Biochemist: A helix phenylalanine sits amid the hydrophobic side chains of this site on the target, a flagellar FlbD family protein. The target sequence is: MWIRLTRADGNIVTINTDYLVSIQDHGDRTLIVHTCGELLVLESQLALFEALRLQPIDRDGPKRDRRAELH

The starting minibinder, 85 residues long, is: SSEEDVFFVIFALDKDGNVIAFRFLAARELPFPPSHEQMEIIAEVAQEAVEEMREAETQEELQELYRRLQEQMRRMFEEFYRQQQ

In silico complex, binder last:
């Protein structure tokens, strides 16, 4: 699948998602790691979640004890 | 059968580098979404792999680590498939 992204310098780049490794929240940018390199893009990580159909992982299990204090 | 040959893994990371979401395309689809227990195993494997790839010193090392991760995820996915039969 091909997606169109906006590099931090404003230039448009088209990425083949078959070669994506990771996307990381980088504040007001998103760090894209590709098998051939890295790039920073202006699109939010949330916008990419839907485009890439990512499945969330529940990391808020027993480690977070907030639930024990609430009613 | 061409879509059965496509096999890739994508991770989403938070600001601290923790894996918070993933997607992979395997040779076989699971009959059901991963169970809670299966999701925890996926998260642990993904987190370890991301940490290793960050320490890679060369692009060749990074590509080899990614290839090994794909193989590991494939085997794990096949085991999950058997568990859901």
């Amino acid at each position: 699948m091909w997606i169109r992204l906006t590099r931090a310098d404003g230039n448009i780049v088209t990425i083949n998602t078959d070669y994506l490794v990771s996307i990381q929240d980088h504040g007001d940018r998103t760090l894209i790691v590709h098998t051939c390199g890295e790039l920073l893009v202006l699109e939010s990580q949330l916008a990419l979640f839907e485009a890439l159909r990512l499945q969330p992982i529940d990391r808020d299990g027993p480690k977070r004890d907030r639930r024990a204090e609430l009613h | 059968s061409s879509e059965e040959d496509v096999f890739f893994v994508i991770f989403a990371l938070d600001k601290d580098g923790n894996v918070i979401a993933f997607r992979f395309l395997a040779a076989r689809e699971l009959p059901f979404p991963p169970s809670h227990e299966q999701m925890e195993i996926i998260a642990e494997v993904a987190q370890e792999a991301v940490e290793e790839m960050r320490e890679a010193e060369t692009q060749e090392e990074l590509q080899e680590l990614y290839r090994r991760l794909q193989e590991q995820m494939r085997r794990m996915f096949e085991e999950f498939y058997r568990q859901q039969q």

How do they meet?

Structural biologist: All structures and outcomes here come from computation, not experiment. The binder's first strand pairs with the backbone of target Val21, Ile23 and Asp25, and its second with target Gln55 and Ile57. Both strands rest against that phenylalanine, Phe49, while the binder's two helices add further contacts.

Biochemist: What does I20Y do in the binder's second strand?

Structural biologist: It is computed to be strongly unfavorable. Ile20 lies against target Phe49 and shares a backbone hydrogen bond with target Ile57. With tyrosine, no reliable binding arrangement emerges, perhaps because the ring is too bulky.

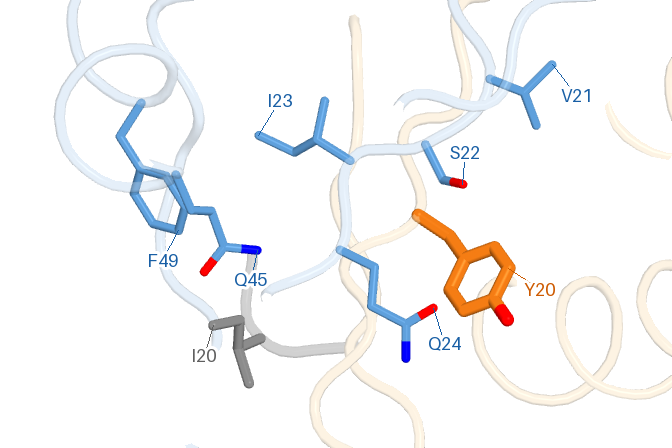
I20Y laid onto the earlier design's pose, with the old side chain gray, the new one orange, and target residues including Ile23, Gln45 and Phe49 blue. Throughout, dashed lines are the polar contacts of just the one model drawn; the description keeps to bonds found in a majority of the models.

Biochemist: And next door, A21S?

Structural biologist: That too is computed to be strongly unfavorable. Ala21 nestles against target Phe49 and Leu54, and the serine candidate cannot be placed with confidence. This hydrophobic spot may have no room for an added hydroxyl.

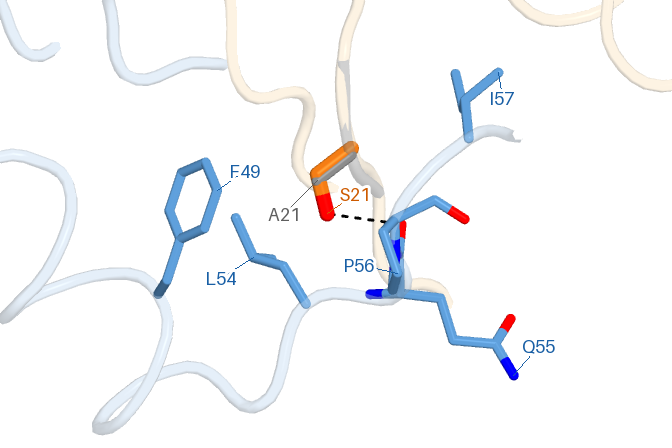
A21S with target Phe49, Leu54 and Pro56.

Biochemist: Suppose F8A, F11V and A12Q in the first strand come with F22W in the second?

Structural biologist: The set is computed to be highly unfavorable. Beforehand, Phe8 meets target Asp18, Phe11 pairs with the target strand, Ala12 touches target Ile23 and Phe49, and Phe22 lies along target Gln55 and Ile57. Afterward, the complex is uncertain. Glutamine may crowd the alanine's space, but no substitution can be blamed individually.

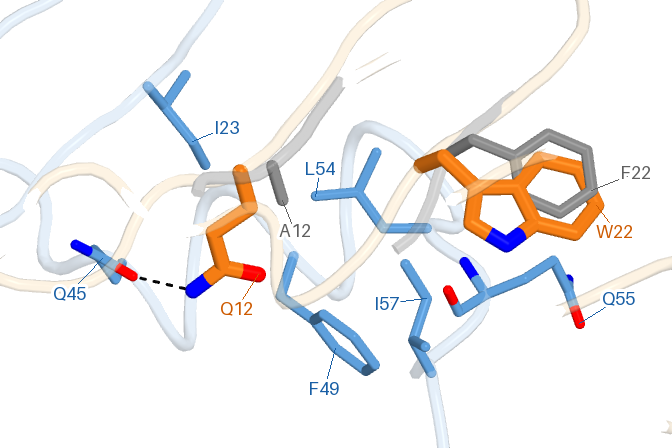
A12Q and F22W with target Ile23, Phe49, Gln55 and Ile57.

Biochemist: What about P34E, in the loop before the first helix?

Structural biologist: It is computed to be neutral, so the starting design remains the running best. Pro34 only grazes target Gln55. Glutamate finds no lasting partner, although binder Phe32 now meets that glutamine.

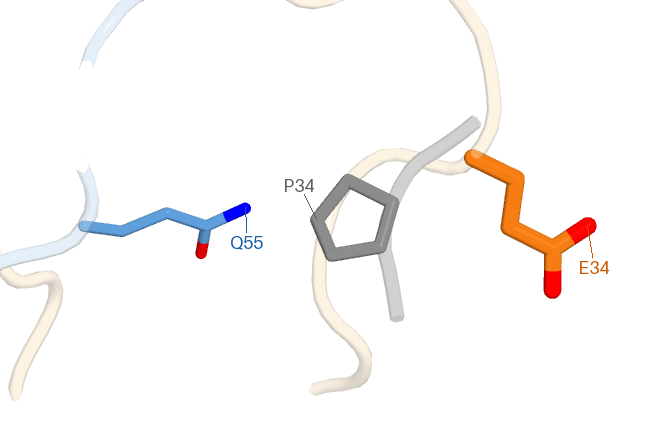
P34E with target Gln55.

Biochemist: How does F22E fare in the second strand?

Structural biologist: By a wide margin, it is computed to be unfavorable. Phe22 hydrogen-bonds to target Gln55 through the backbone and covers target Ile57. Glutamate yields no dependable pose, plausibly because a charged group is a poor cover for a hydrophobic side chain.

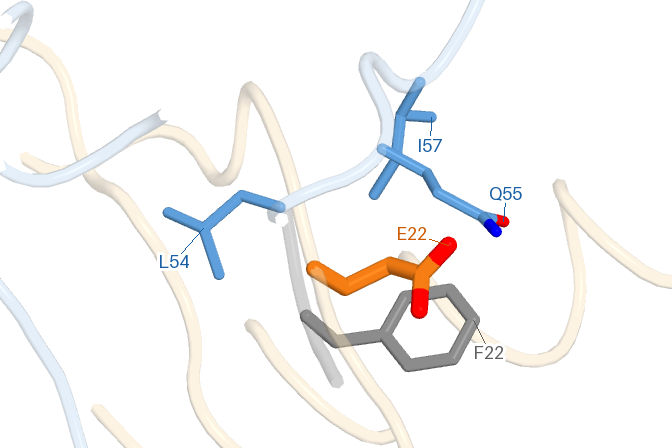
F22E with target Leu54, Gln55 and Ile57.

Biochemist: And Q59V with L62R, in the second helix?

Structural biologist: The pair is computed to be favorable and becomes the running best. Valine gives up Gln59's hydrogen bond to the backbone of target Cys36. However, where Leu62 has no stable contact, arginine bonds to the backbone of target Thr35 and lies against Thr35 and Gly37. Binder Met53 and Arg54 also gain contact with target Val33. Arginine's reach may explain the gain, though neither substitution appears alone.

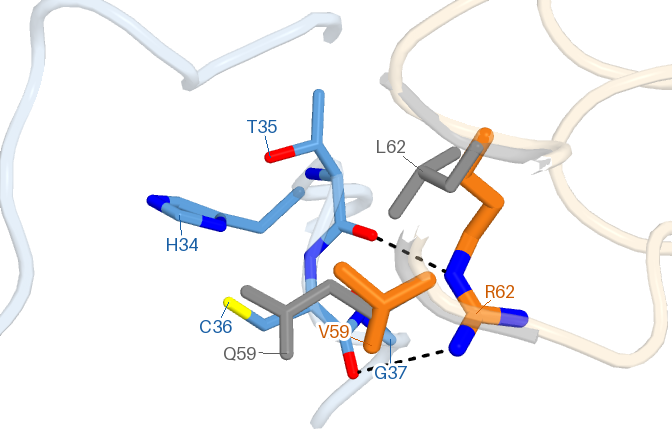
L62R and Q59V, with the old binder laid onto the new pose, beside target His34, Thr35, Cys36 and Gly37.

Biochemist: What comes of F8R in the first strand with M39Q in the first helix?

Structural biologist: This candidate is computed to be favorable, and both substitutions carry forward. Phe8 by now only brushes target Asp18, whereas arginine settles against it with a complementary charge. Gln39 keeps methionine's contact with target Ile57 and adds a hydrogen bond to the backbone of target Asp58. Binder Arg62 also gains a salt bridge to target Glu38.

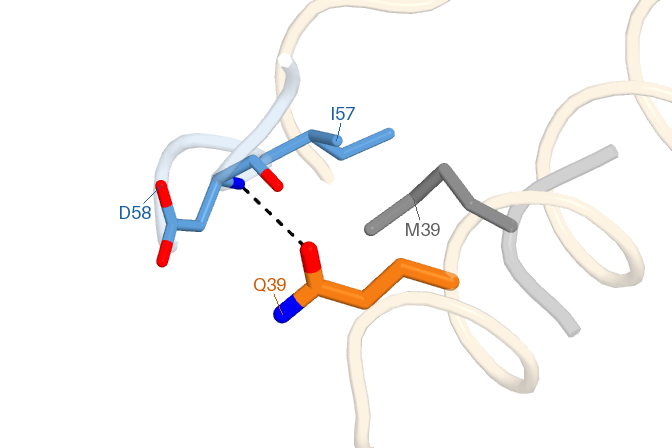
M39Q with target Ile57 and Asp58.

Biochemist: What if that same position then takes Q39L?

Structural biologist: Leucine is computed to be unfavorable, so Gln39 stays. Contact with target Ile57 survives, but leucine's side chain cannot bond to the Asp58 backbone, and the bridge from binder Arg62 to target Glu38 also disappears. This suggests that glutamine's amide contributes something beyond packing.

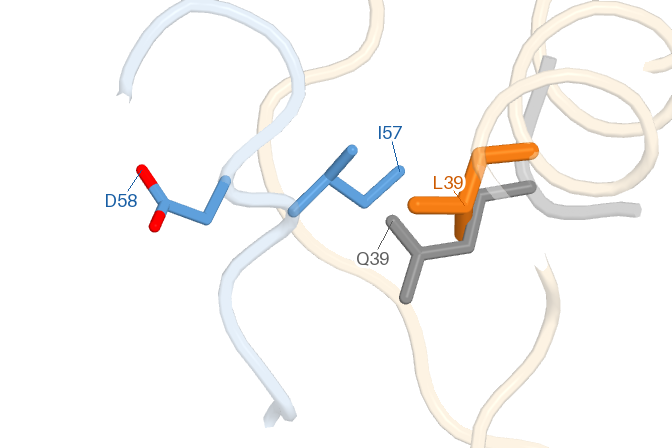
Q39L with target Ile57 and Asp58.

Biochemist: How about F11Y and F22I, one in each strand?

Structural biologist: Together they are computed to be strongly unfavorable. Both positions retain their backbone bonds, Tyr11 adds contact with target Val21 and Ser22, and Ile22 still reaches target Ile57. Binder Ala21 loses target Leu54, but the contacts hardly explain so large a drop.

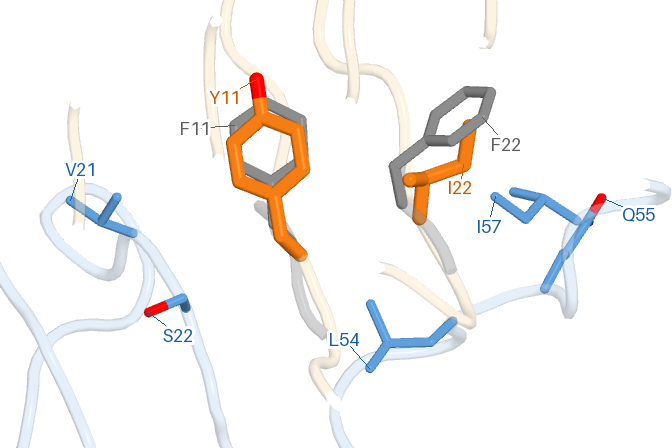
F11Y and F22I with target Val21, Ser22, Leu54 and Ile57.

Biochemist: And D16S, in the loop between the strands?

Structural biologist: It is computed to be neutral and is not kept. Either side chain merely skims target Gln24, and a new backbone hydrogen bond from binder Lys15 to that residue brings no evident benefit.

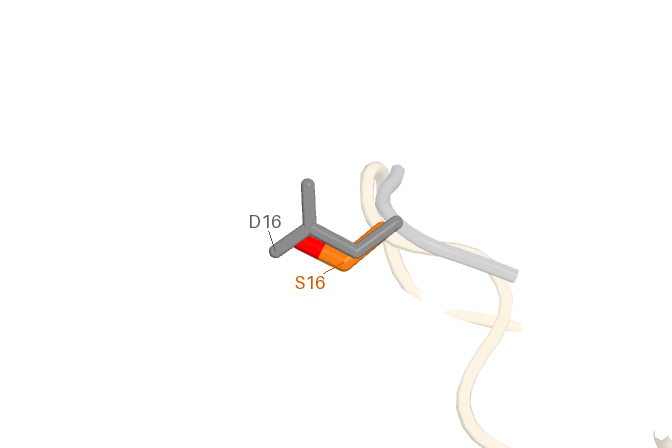
D16S, with no target residue close enough to be drawn.

Biochemist: What happens with A21G in the second strand?

Structural biologist: Glycine is computed to be favorable and joins the running best. Alanine's packing against target Phe49 and Leu54 gives way to faint contacts with Phe49 and Gln55 through Ile57, and binder Ile20 loses Phe49 too. Those losses do not explain a gain. Given the serine result, I infer a tight spot where the strand sits more easily without a side chain.

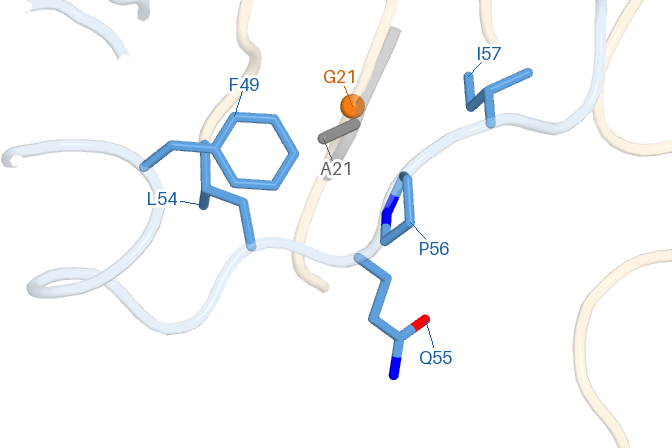
A21G with target Phe49, Leu54, Gln55, Pro56 and Ile57.

Biochemist: What does E78D do in the second helix?

Structural biologist: The shorter acid is computed to make no real difference, so Glu78 stays. Neither residue holds a contact with the target.

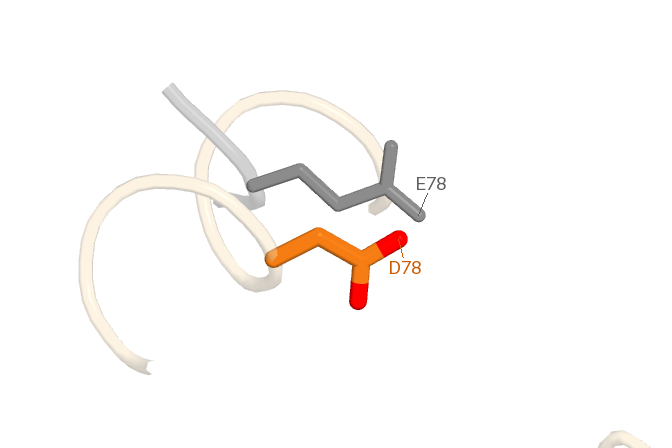
E78D, with no target residue near enough to appear.

Biochemist: And L13F in the first strand?

Structural biologist: That is computed to be neutral, and leucine remains. Phenylalanine preserves the bonds to target Ile23, Asp25 and Gln45, understandably, since they use the binder's backbone. It adds contact with target Ser22, while binder Gln47 loses a hydrogen bond to target Arg59.

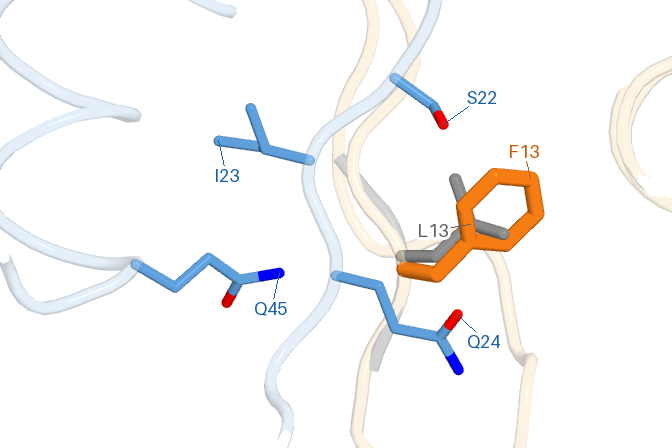
L13F with target Ser22, Ile23, Gln24 and Gln45.

Biochemist: What about V9A and I20T in the strands, plus H36P and I41Q in the first helix?

Structural biologist: The combination is computed to be favorable, and all four enter the running best. Thr20 keeps the backbone bond to target Ile57 and, unlike tyrosine, is compact and beta-branched like isoleucine. Position 9 still grazes target Leu20 and Val21, Pro36 drops histidine's faint contact with target Asp58, and position 41 stays off the interface. Binder Ile10 loses target Leu20 and Leu52, so the contacts leave the gain unexplained.

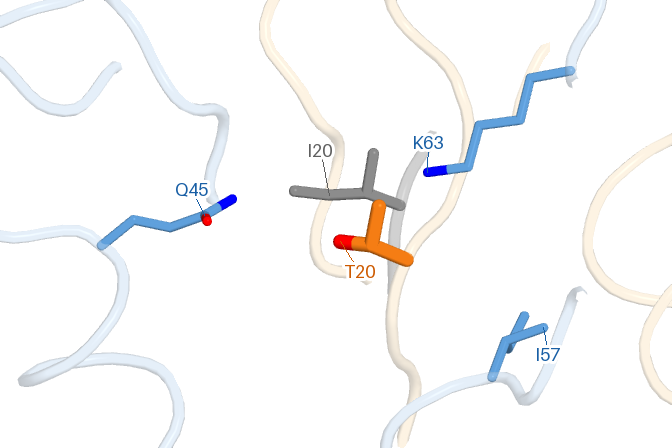
I20T with target Gln45, Ile57 and Lys63.

Biochemist: How do D16N in the loop and Y66W in the second helix fare?

Structural biologist: They are computed to be neutral, and neither is retained. Asn16 is as peripheral to target Gln24 as aspartate, while tryptophan covers target Val21 and Thr35 as tyrosine does. Binder Ile10 regains target Leu20. Either aromatic ring seems to serve.

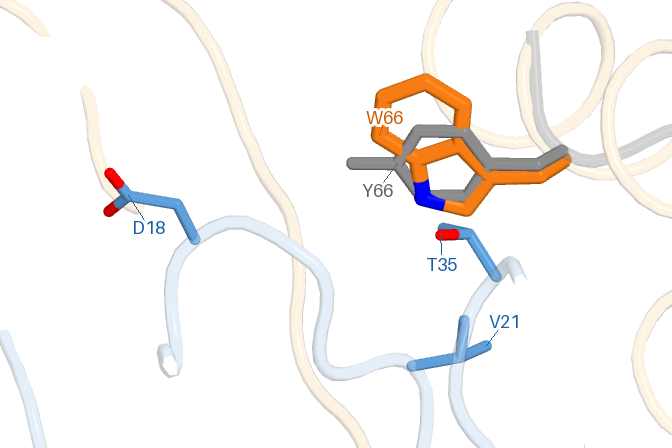
Y66W with target Asp18, Val21 and Thr35.

Biochemist: Suppose A9E and L13Q in the first strand accompany E40Q and Y66A in the helices?

Structural biologist: This candidate is computed to be unfavorable and is set aside. Glu9 remains marginal, and Gln13 adds a hydrogen bond to target Ser22. But Gln40 loses glutamate's salt bridge to target Arg59, and Ala66 touches target Thr35 without reaching Val21. Those losses may outweigh the new bond, though their effects cannot be separated.

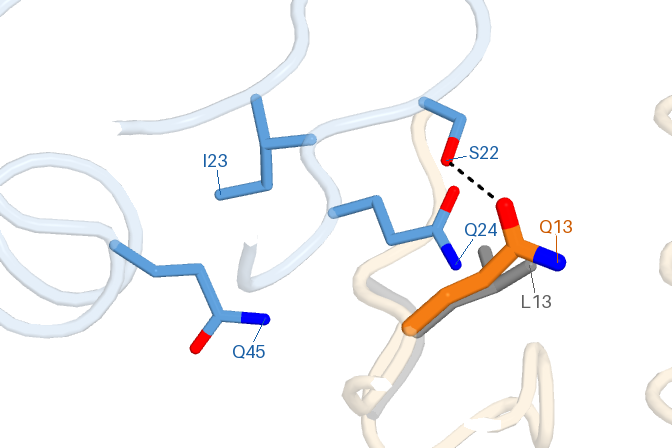
L13Q with target Ser22, Ile23, Gln24 and Gln45.

Biochemist: And G17T in the loop between the strands, with Q39I in the first helix?

Structural biologist: The pair is computed to be unfavorable, leaving the running best unchanged. Thr17 hydrogen-bonds to target Gln24, which glycine scarcely reaches. Ile39 lies against target Ile57 and Arg59 but forfeits the Asp58 backbone bond. That echoes Q39L, although threonine may share the responsibility.

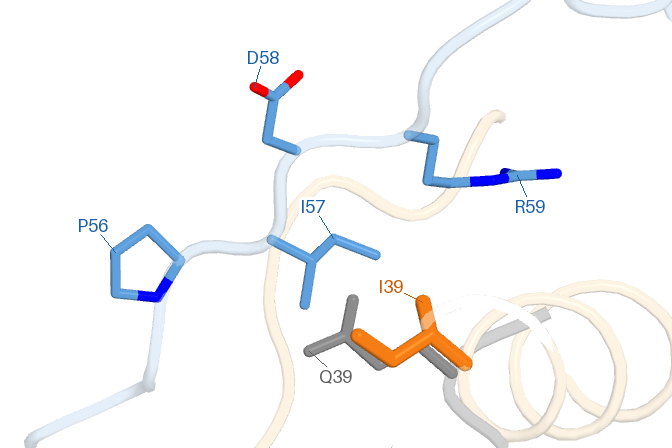
Q39I with target Pro56, Ile57, Asp58 and Arg59.

Biochemist: Which design is best overall?

Structural biologist: It carries F8R, V9A, I20T, A21G, H36P, M39Q, I41Q, Q59V and L62R. It is computed to be far more favorable than the start, with a confidently predicted interface. Its sequence is: SSEEDVFRAIFALDKDGNVTGFRFLAARELPFPPSPEQQEQIAEVAQEAVEEMREAETVEERQELYRRLQEQMRRMFEEFYRQQQ

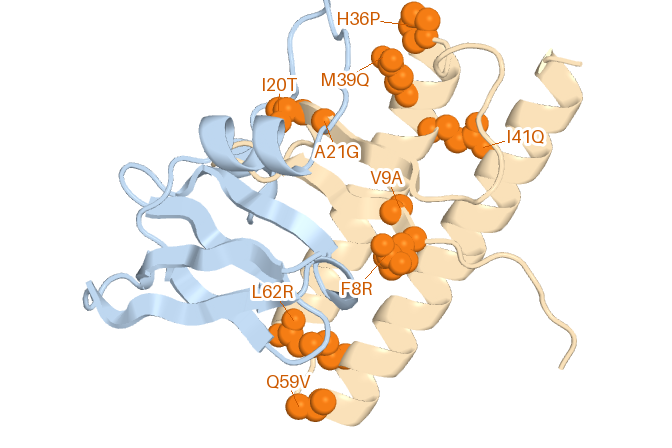
The whole final complex, with the target pale blue, the binder pale orange, and side chains that differ from the start as orange spheres.

Biochemist: So what does this target want from a binder?

Structural biologist: The predictions favor backbone pairing on both strands: binder positions 11 and 13 with target Val21, Ile23 and Asp25, and positions 20 and 22 with target Ile57 and Gln55. Near target Phe49, they favor compact binder residues: Ala12, Gly21, and threonine or isoleucine at 20. Phe22 is best left over target Ile57, since every candidate replacing it falls sharply, although only glutamate appears alone.

Around that core, they favor binder Gln39 bonding to the backbone of target Asp58. With support only from combined substitutions, they also favor an aromatic ring at 66 over target Val21 and Thr35, and matched charges: binder Arg8, Glu40 and Arg62 with target Asp18, Arg59 and Glu38, respectively.

They argue against tyrosine at 20, serine at 21, an acid at 22 and purely hydrophobic side chains at 39, while the substitutions at binder positions 16, 34 and 78 offer little either way.